Fitting a nanobody to an anti-sigma factor antagonist

A binder must pay for the water it strips from polar groups while matching the shape of the nonpolar ones. This site on an anti-sigma factor antagonist from Heliobacteriaceae posed both problems, with serines and charged loop residues lying beside helices rich in valine and leucine. All structures and binding effects described here were computed, and none was measured.

The target sequence: MGRVLELQTRELGSSKVVDIKGEIDGVGLDRFKAGLAEAGDAEGQSVILNFTDVMFISSSGLGALVAFYKQLRAQNRKLIVYGLRDVIRQVFEIVRLNKVMILVDTEEEALKLLEAEE

The starting nanobody: DVQLQESGGGSVQAGGSLTLSCTASGLIFDNTVMGWYRQAPGKERELIATILSSGFANYKDSVQGRFIITRDNTGDNTKSTVTLQMNRLKPEDTAVYYCNTLDLRRLKRTWGQGTRVTVSS

Computed backbone of the complex, before any changes:
């Protein structure tokens, strides 16, 4: 029953990391959006989303993620997602988010990409 | 169980337009991606477009810019209607078009019966 969505934001280099745990579903959607908005408020910082402990994402959750990506892109900020579980990765591929977003396996890879771009 | 009703197929001359409609019921719509596939004579079924409950859509390259998928999310959790507006149709768009739903928790698909589109030169 541990399906309460938890989000925590931390600093990593010049970027923010959002650690996400649980299910991004209708119940968790407002909390998910609030966590993204908090990370998005930091002017100029790119954002890394840790999906390692994300067990499910709904259609509206995917939509919120796309909206956040577009917001950051309009500000010349990067969004990197790491740690997708196989089931979640399959969903991203089916809806072609793997062609929109930067997906990597680990936090170290995400940081290296951002440092190389700067 | 998910139930799909498709409509809107028919015959049209090249350059013309058609609108396909698909109504889905019996599912939790926020857990569902909807889309359209097509199967031309002698070819395998191919994905044309997907749409999230948010309205975010993705298209196969060959229809990008000509086809528009939309989804009606106005408050009724018992039905969801997806529309495929097909513009500047070409003879190679001739196919049977299938509505599809994907349940995101089970990764299980449900298919419509198909509606035929014929585009003549």
């Amino acid at each position: 029953m541990g399906r309460v969505l938890e989000l925590q934001t931390r600093e990593l280099g010049s970027s923010k990391v959002v650690d996400i745990k649980g299910e991004i579903d209708g119940v968790g959607l407002d909390r998910f959006k609030a966590g993204l908005a908090e990370a998005g408020d930091a002017e100029g910082q790119s954002v890394i989303l840790n999906f390692t402990d994300v067990m499910f994402i709904s259609s509206s959750g995917l939509g919120a993620l796309v909206a956040f990506y577009k917001q950051l892109r309009a500000q010349n900020r990067k969004l990197i997602v790491y740690g997708l579980r196989d089931v979640i990765r399959q969903v991203f591929e089916i809806v072609r988010l793997n062609k929109v977003m930067i997906l990597v396996d680990t936090e170290e890879e995400a940081l290296k990409l951002l440092e190389a771009e700067e | 169980d998910v139930q799909l009703q498709e409509s809107g197929g028919g015959s049209v001359q090249a350059g013309g337009s058609l609108t396909l409609s698909c109504t889905a019921s019996g599912l939790i719509f926020d857990n569902t991606v909807m889309g359209w596939y097509r199967q031309a004579p002698g070819k395998e079924r191919e994905l044309i477009a997907t749409i999230l409950s948010s309205g975010f859509a993705n298209y196969k390259d060959s229809v990008q810019g000509r086809f528009i998928i939309t989804r009606d999310n106005t408050g009724d959790n018992t039905k969801s209607t997806v529309t495929l507006q097909m513009n500047r149709l070409k003879p190679e768009d001739t196919a049977v078009y299938y509505c599809n739903t994907l349940d995101l928790r089970r990764l299980k698909r449900t298919w419509g019966q198909g509606t035929r589109v014929t585009v003549s030169s």

Residues are numbered sequentially along each chain, without an antibody numbering scheme, and belong to the binder unless assigned to the target. Initially, Asp30 in CDR1 and Ser53 in CDR2 hydrogen bonded to the target's run of Ser58, Ser59 and Ser60. Val33, Leu52, Phe56, Leu102 and Leu104 supplied nonpolar contacts, and Arg105 in CDR3 paired with target Glu23 and Asp25. Each variant was built on, and compared with, the best design up to that point, called the parent sequence.

For the Leu52→Lys + Ser53→Asn + Ser54→Gln + Leu102→Tyr variant, predicted affinity declined sharply. No reliable binding mode emerged. Leu52 had rested against target Leu62 and Val95, so burying a charge there may have been costly, although four simultaneous changes obscured the cause.

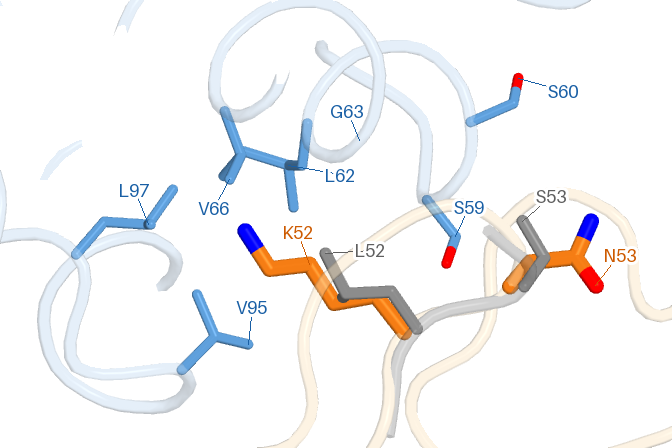
Leu52→Lys and Ser53→Asn overlaid on the parent's pose near target Ser59, Ser60, Leu62 and Val95, with old side chains gray, new ones orange and target residues blue. Each close-up shows one of several predicted models, with close polar atoms joined by dashes; a bond that most other predictions lack is treated as absent in the text.

The verdict on Asn31→Asp + Leu107→Met was improved predicted binding. In CDR3, Leu107 had only grazed target Val87, Gln90 and Val91, whereas methionine settled against both valines, perhaps through its longer, flexible reach. Position 31 stayed peripheral, brushing target Phe56. Neither change was tested alone, and both entered the parent sequence.

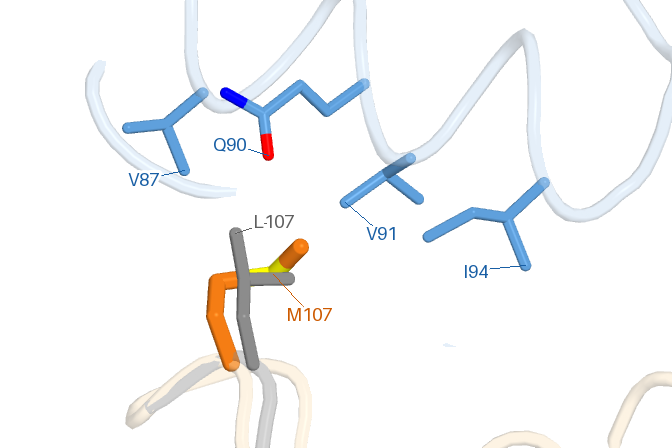
Leu107→Met beside target Val87, Gln90 and Val91.

Introduced into this binder, Asp30→Tyr + Ser53→His was a predicted setback. Both new rings touched the target and backbone hydrogen bonds persisted, but the side-chain bonds to the target serines vanished. Added bulk apparently made a poor substitute for those bonds.

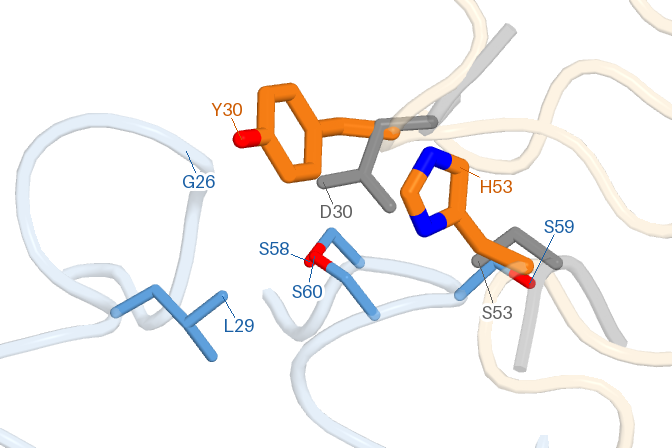
Asp30→Tyr and Ser53→His near target Gly26, Ser58, Ser59 and Ser60.

Carrying Arg105→Phe + Met107→Ile, the binder was predicted to be greatly impaired relative to the parent sequence. The model could not place it with confidence. Phenylalanine could not replace the salt bridges to target Glu23 and Asp25, and the shorter isoleucine may also have fitted the valines less well.

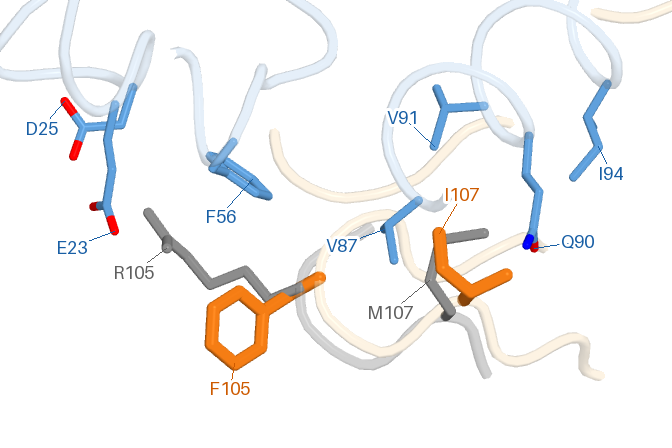
Arg105→Phe and Met107→Ile with target Glu23, Asp25, Val87 and Val91.

For Asp31→Met + Leu52→Phe, computed affinity fell. Met31 packed against target Phe56, and Phe52 reached target Gly63 and Val66 while leaving Val95. Elsewhere, Val33 lost target Val95 and Asn58 lost target Arg96, with Leu47 picking up both. The larger ring may have shifted the interface instead of filling a gap.

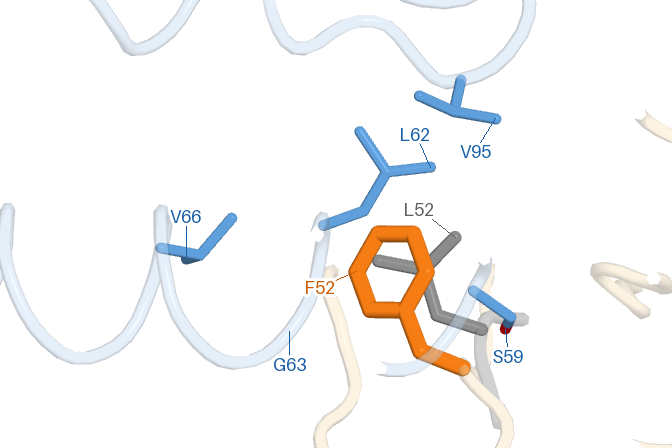
Leu52→Phe among target Leu62, Gly63, Val66 and Val95.

The prediction for Leu52→Ile + Asn58→Tyr + Tyr59→His + Arg105→Tyr was reduced binding. Ile52 retained leucine's partners, but Tyr58 lost the hydrogen bond to target Arg96, and His59 lost a faint contact with it. Tyr105 still lay on target Phe56, without the salt bridges. The missing polar interactions seemed the likeliest cost.

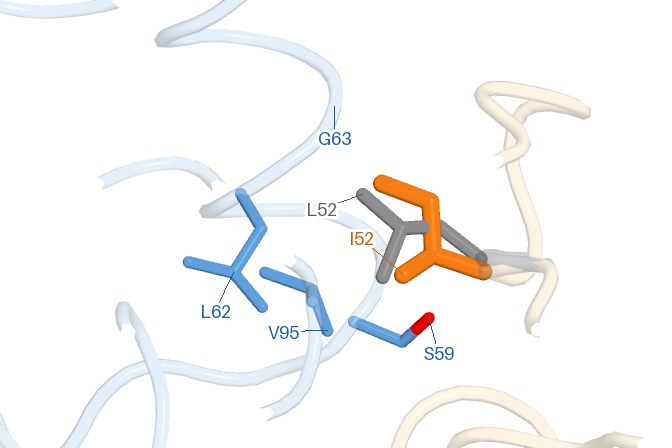
Leu52→Ile beside target Leu62 and Val95.

Asp31→Phe + Leu52→Asn + Ser53→Lys + Leu102→Gln proved a large setback in modelled binding. There was no trustworthy complex to inspect. Two leucines that had met nonpolar target surface became amides, and a compact hydrogen-bonding serine became a long cation, so several causes were plausible.

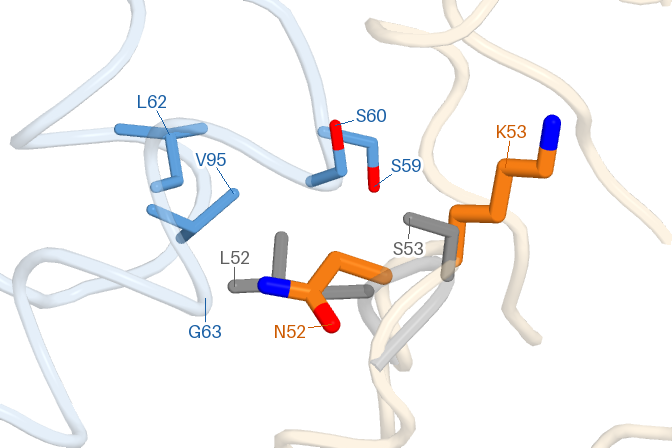
Leu52→Asn and Ser53→Lys overlaid on the parent's pose near target Ser59, Ser60, Leu62 and Val95.

With Asp30→Asn + Ser54→Asp + Tyr59→Ile + Leu104→Phe, the binder was expected to bind far more weakly than its parent. Asp54 now pressed on target Gly63 and Phe104 added target Ser59 and Leu62, while Ile59 made no lasting contact. Asn30 kept only a backbone bond to target Ser59. The extra packing apparently could not offset the broken serine network, and may itself have caused crowding.

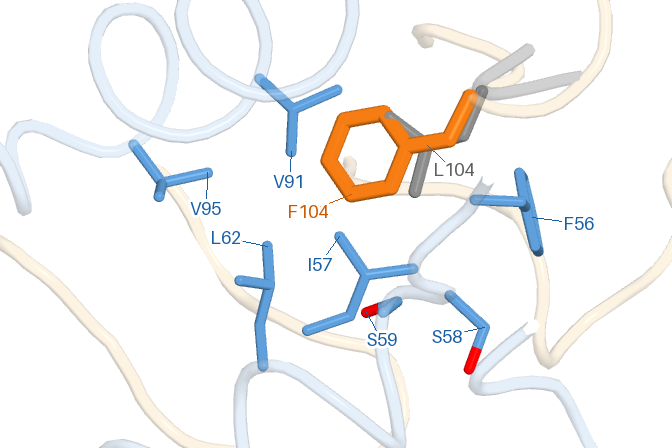
Leu104→Phe among target Phe56, Ser58, Ser59, Leu62 and Val91.

For the Asp30→Lys variant, predicted affinity declined. Lysine made backbone bonds to target Ser59 and Ser60 but lost the side-chain bonds, and a new bond from Ser53 to target Ser60 did not compensate. This single change suggested that the serines favored a short hydrogen-bond acceptor, a role lysine cannot fill.

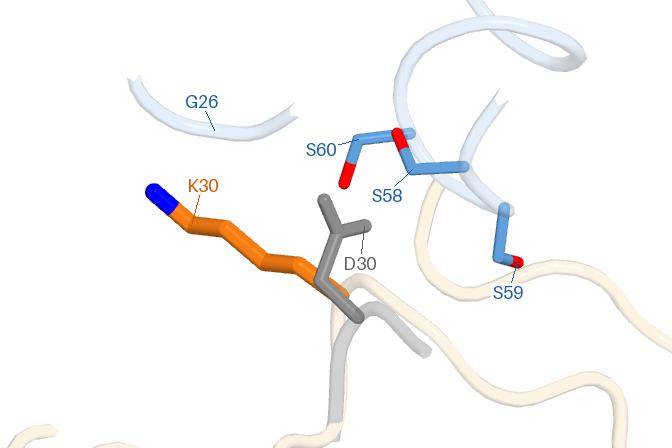
Asp30→Lys facing target Ser58, Ser59 and Ser60.

The computed verdict on Asp31→Gly was weaker binding. The light contact with target Phe56 disappeared, and neighboring Asp30 no longer packed against target Ser60. Such small losses explained little, though glycine may have loosened CDR1.

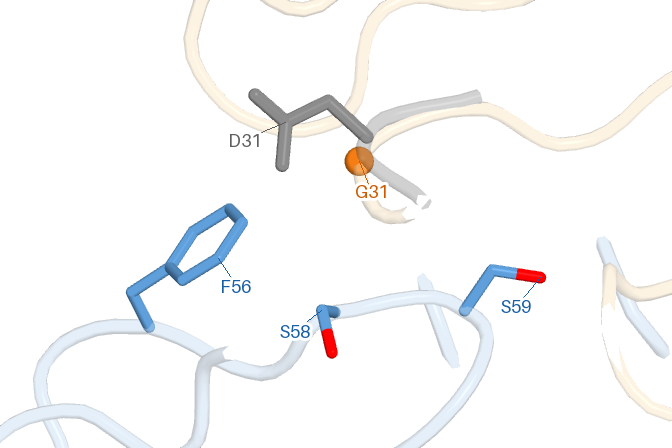
Asp31→Gly near target Phe56, Ser58 and Ser59.

Introducing Asp30→Glu + Ser54→Arg + Phe56→Glu + Leu102→Met set predicted binding back. Glu30 bonded to target Ser60 but missed Ser58, suggesting that length mattered as well as charge. Glu56 gained a salt bridge to target Lys70 and gave up packing on Leu97. Arg54 leaned on target Ser60, and Met102 kept target Ile94.

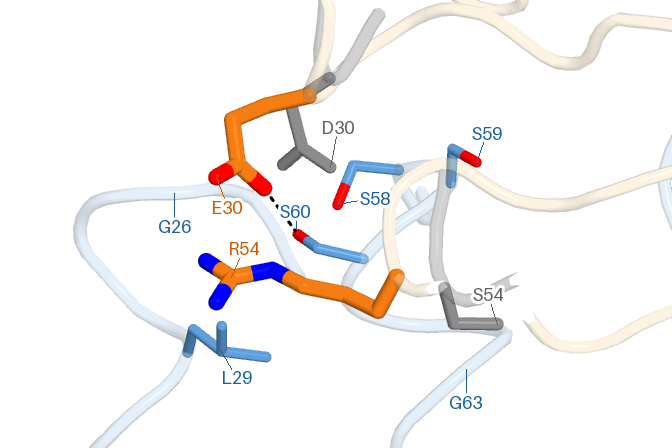
Asp30→Glu and Ser54→Arg around target Ser58, Ser59, Ser60 and Gly63.

Carrying Leu104→Ile, the binder fell below the parent sequence in predicted affinity. The side chain still met target Phe56 and Val91 but traded target Ser58 for Ser59. Since these residues are isomers, shape was the probable cause: isoleucine branches closer to the backbone.

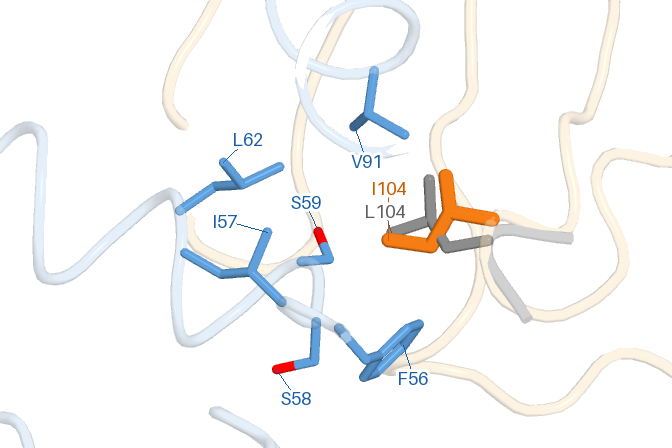
Leu104→Ile between target Phe56, Ser58, Ser59 and Val91.

For Ser53→Gly + Ser54→Arg + Leu102→Tyr + Arg105→Asn, modelled affinity dropped steeply. The binder's position became uncertain. The changes removed both the hydroxyl that had bonded to the target serines and the charge that had paired with the target's acids, either of which could have contributed.

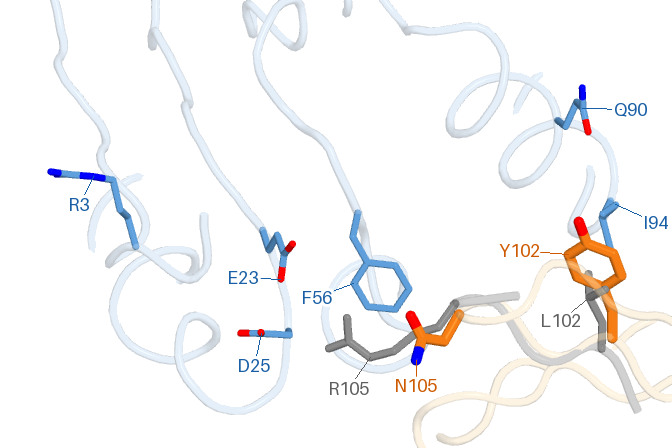
Arg105→Asn and Leu102→Tyr with target Glu23, Asp25, Phe56 and Ile94.

The verdict on Arg105→Ile was greatly reduced predicted binding. This change alone left no dependable pose. Arginine had sat near the like-charged target Arg3, but its two salt bridges apparently outweighed that repulsion. Every replacement tried here removed the positive charge, and every such variant lost ground.

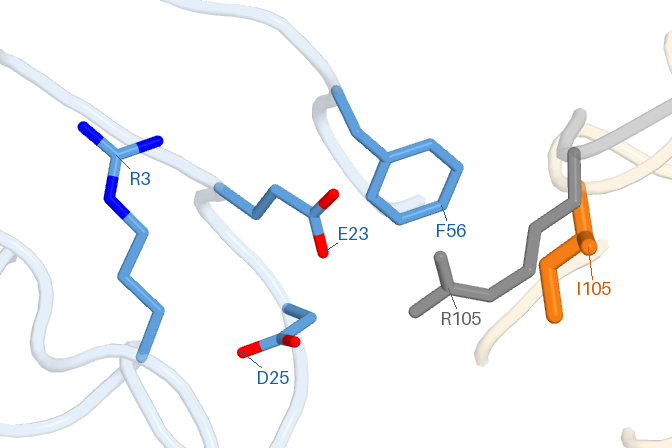
Arg105→Ile near target Arg3, Glu23, Asp25 and Phe56.

Introduced alone, Leu102→His was a setback for computed binding. Histidine still touched target Ile94, while Leu104 slipped off target Ser58 and small contacts appeared elsewhere. The contacts gave no clear explanation, but a polar ring probably suited isoleucine less well than leucine did.

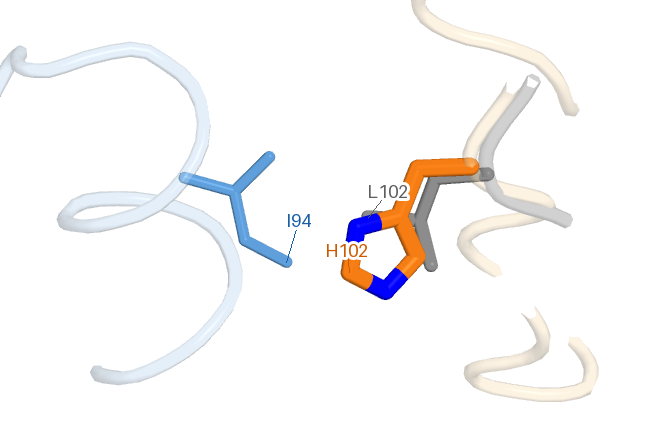
Leu102→His beside target Ile94.

Carrying Asn58→Ser, the binder surpassed its parent in predicted binding. Asparagine had hydrogen bonded to target Arg96. Serine kept the packing there but bonded to the backbone of target Val95, and Tyr59 gained a backbone bond to target Arg96. The shorter side chain seemingly let CDR2 draw closer, and it joined the parent sequence.

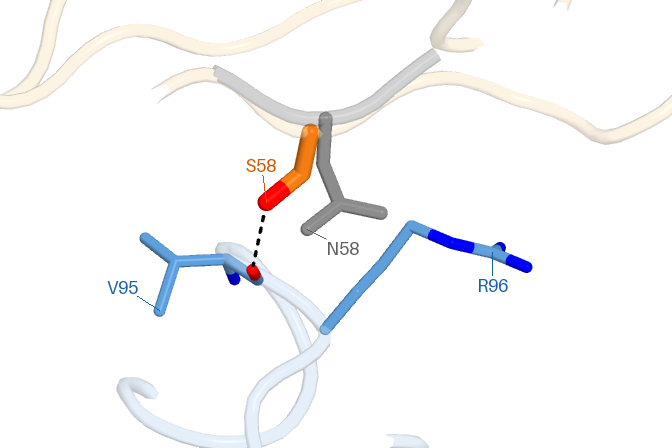
Asn58→Ser next to target Val95 and Arg96.

For Phe29→Val + Val33→Ile + Ser53→Asp + Arg106→Ser, predicted affinity improved. Ile33 kept target Val95, which Leu52 ceased to touch. Asp53 retained the hydrogen bonds to target Ser59 and added packing on it, while losing the bond to target Ser60. Position 29 remained marginal and position 106 had no steady partner. No single change could be credited, and all four were kept.

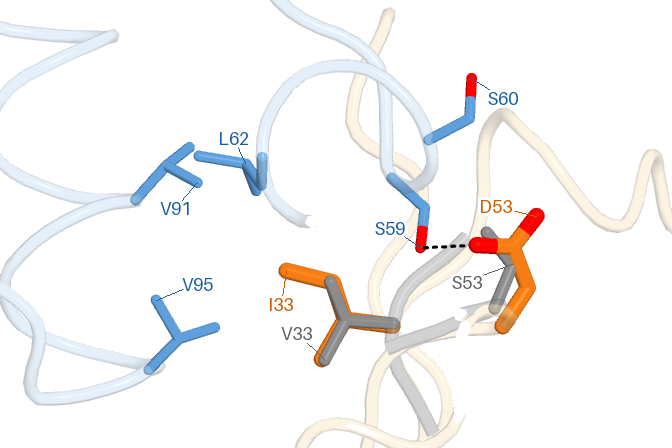
Ser53→Asp and Val33→Ile near target Ser59, Ser60 and Val95.

That variant was the best overall, with a confidently modelled interface and far better predicted binding than the starting nanobody. It carried Phe29→Val + Asn31→Asp + Val33→Ile + Ser53→Asp + Asn58→Ser + Arg106→Ser + Leu107→Met.

The final sequence: DVQLQESGGGSVQAGGSLTLSCTASGLIVDDTIMGWYRQAPGKERELIATILDSGFASYKDSVQGRFIITRDNTGDNTKSTVTLQMNRLKPEDTAVYYCNTLDLRSMKRTWGQGTRVTVSS

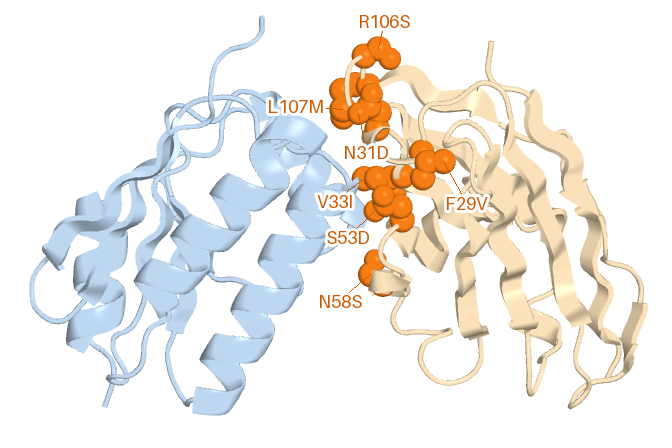
The whole final complex, with the target pale blue, the binder pale orange and side chains that differ from the start shown as orange spheres.

The predictions favored short hydrogen-bonding side chains against the target's serines, with aspartate at 30 and aspartate or serine at 53. They favored Arg105 against target Glu23 and Asp25. Around target Val95 and Arg96, they favored a small Ser58, accompanied in the final model by the Tyr59 backbone bond and a salt bridge from framework Asp61.

On the nonpolar surface, the favored design placed Leu104 against target Phe56 and Val91, Met107 against target Val87 and Val91, Ile33 against target Val95, Leu52 against target Leu62, and Phe56 against target Val66 and Leu97. Only Leu104 among these was tested in isolation. The predictions argued against removing the charge at 105, lengthening residue 30, and putting glycine at 31, histidine at 102 or isoleucine at 104. Less directly, they disfavored polar residues at 52 and added bulk at the expense of hydrogen bonds.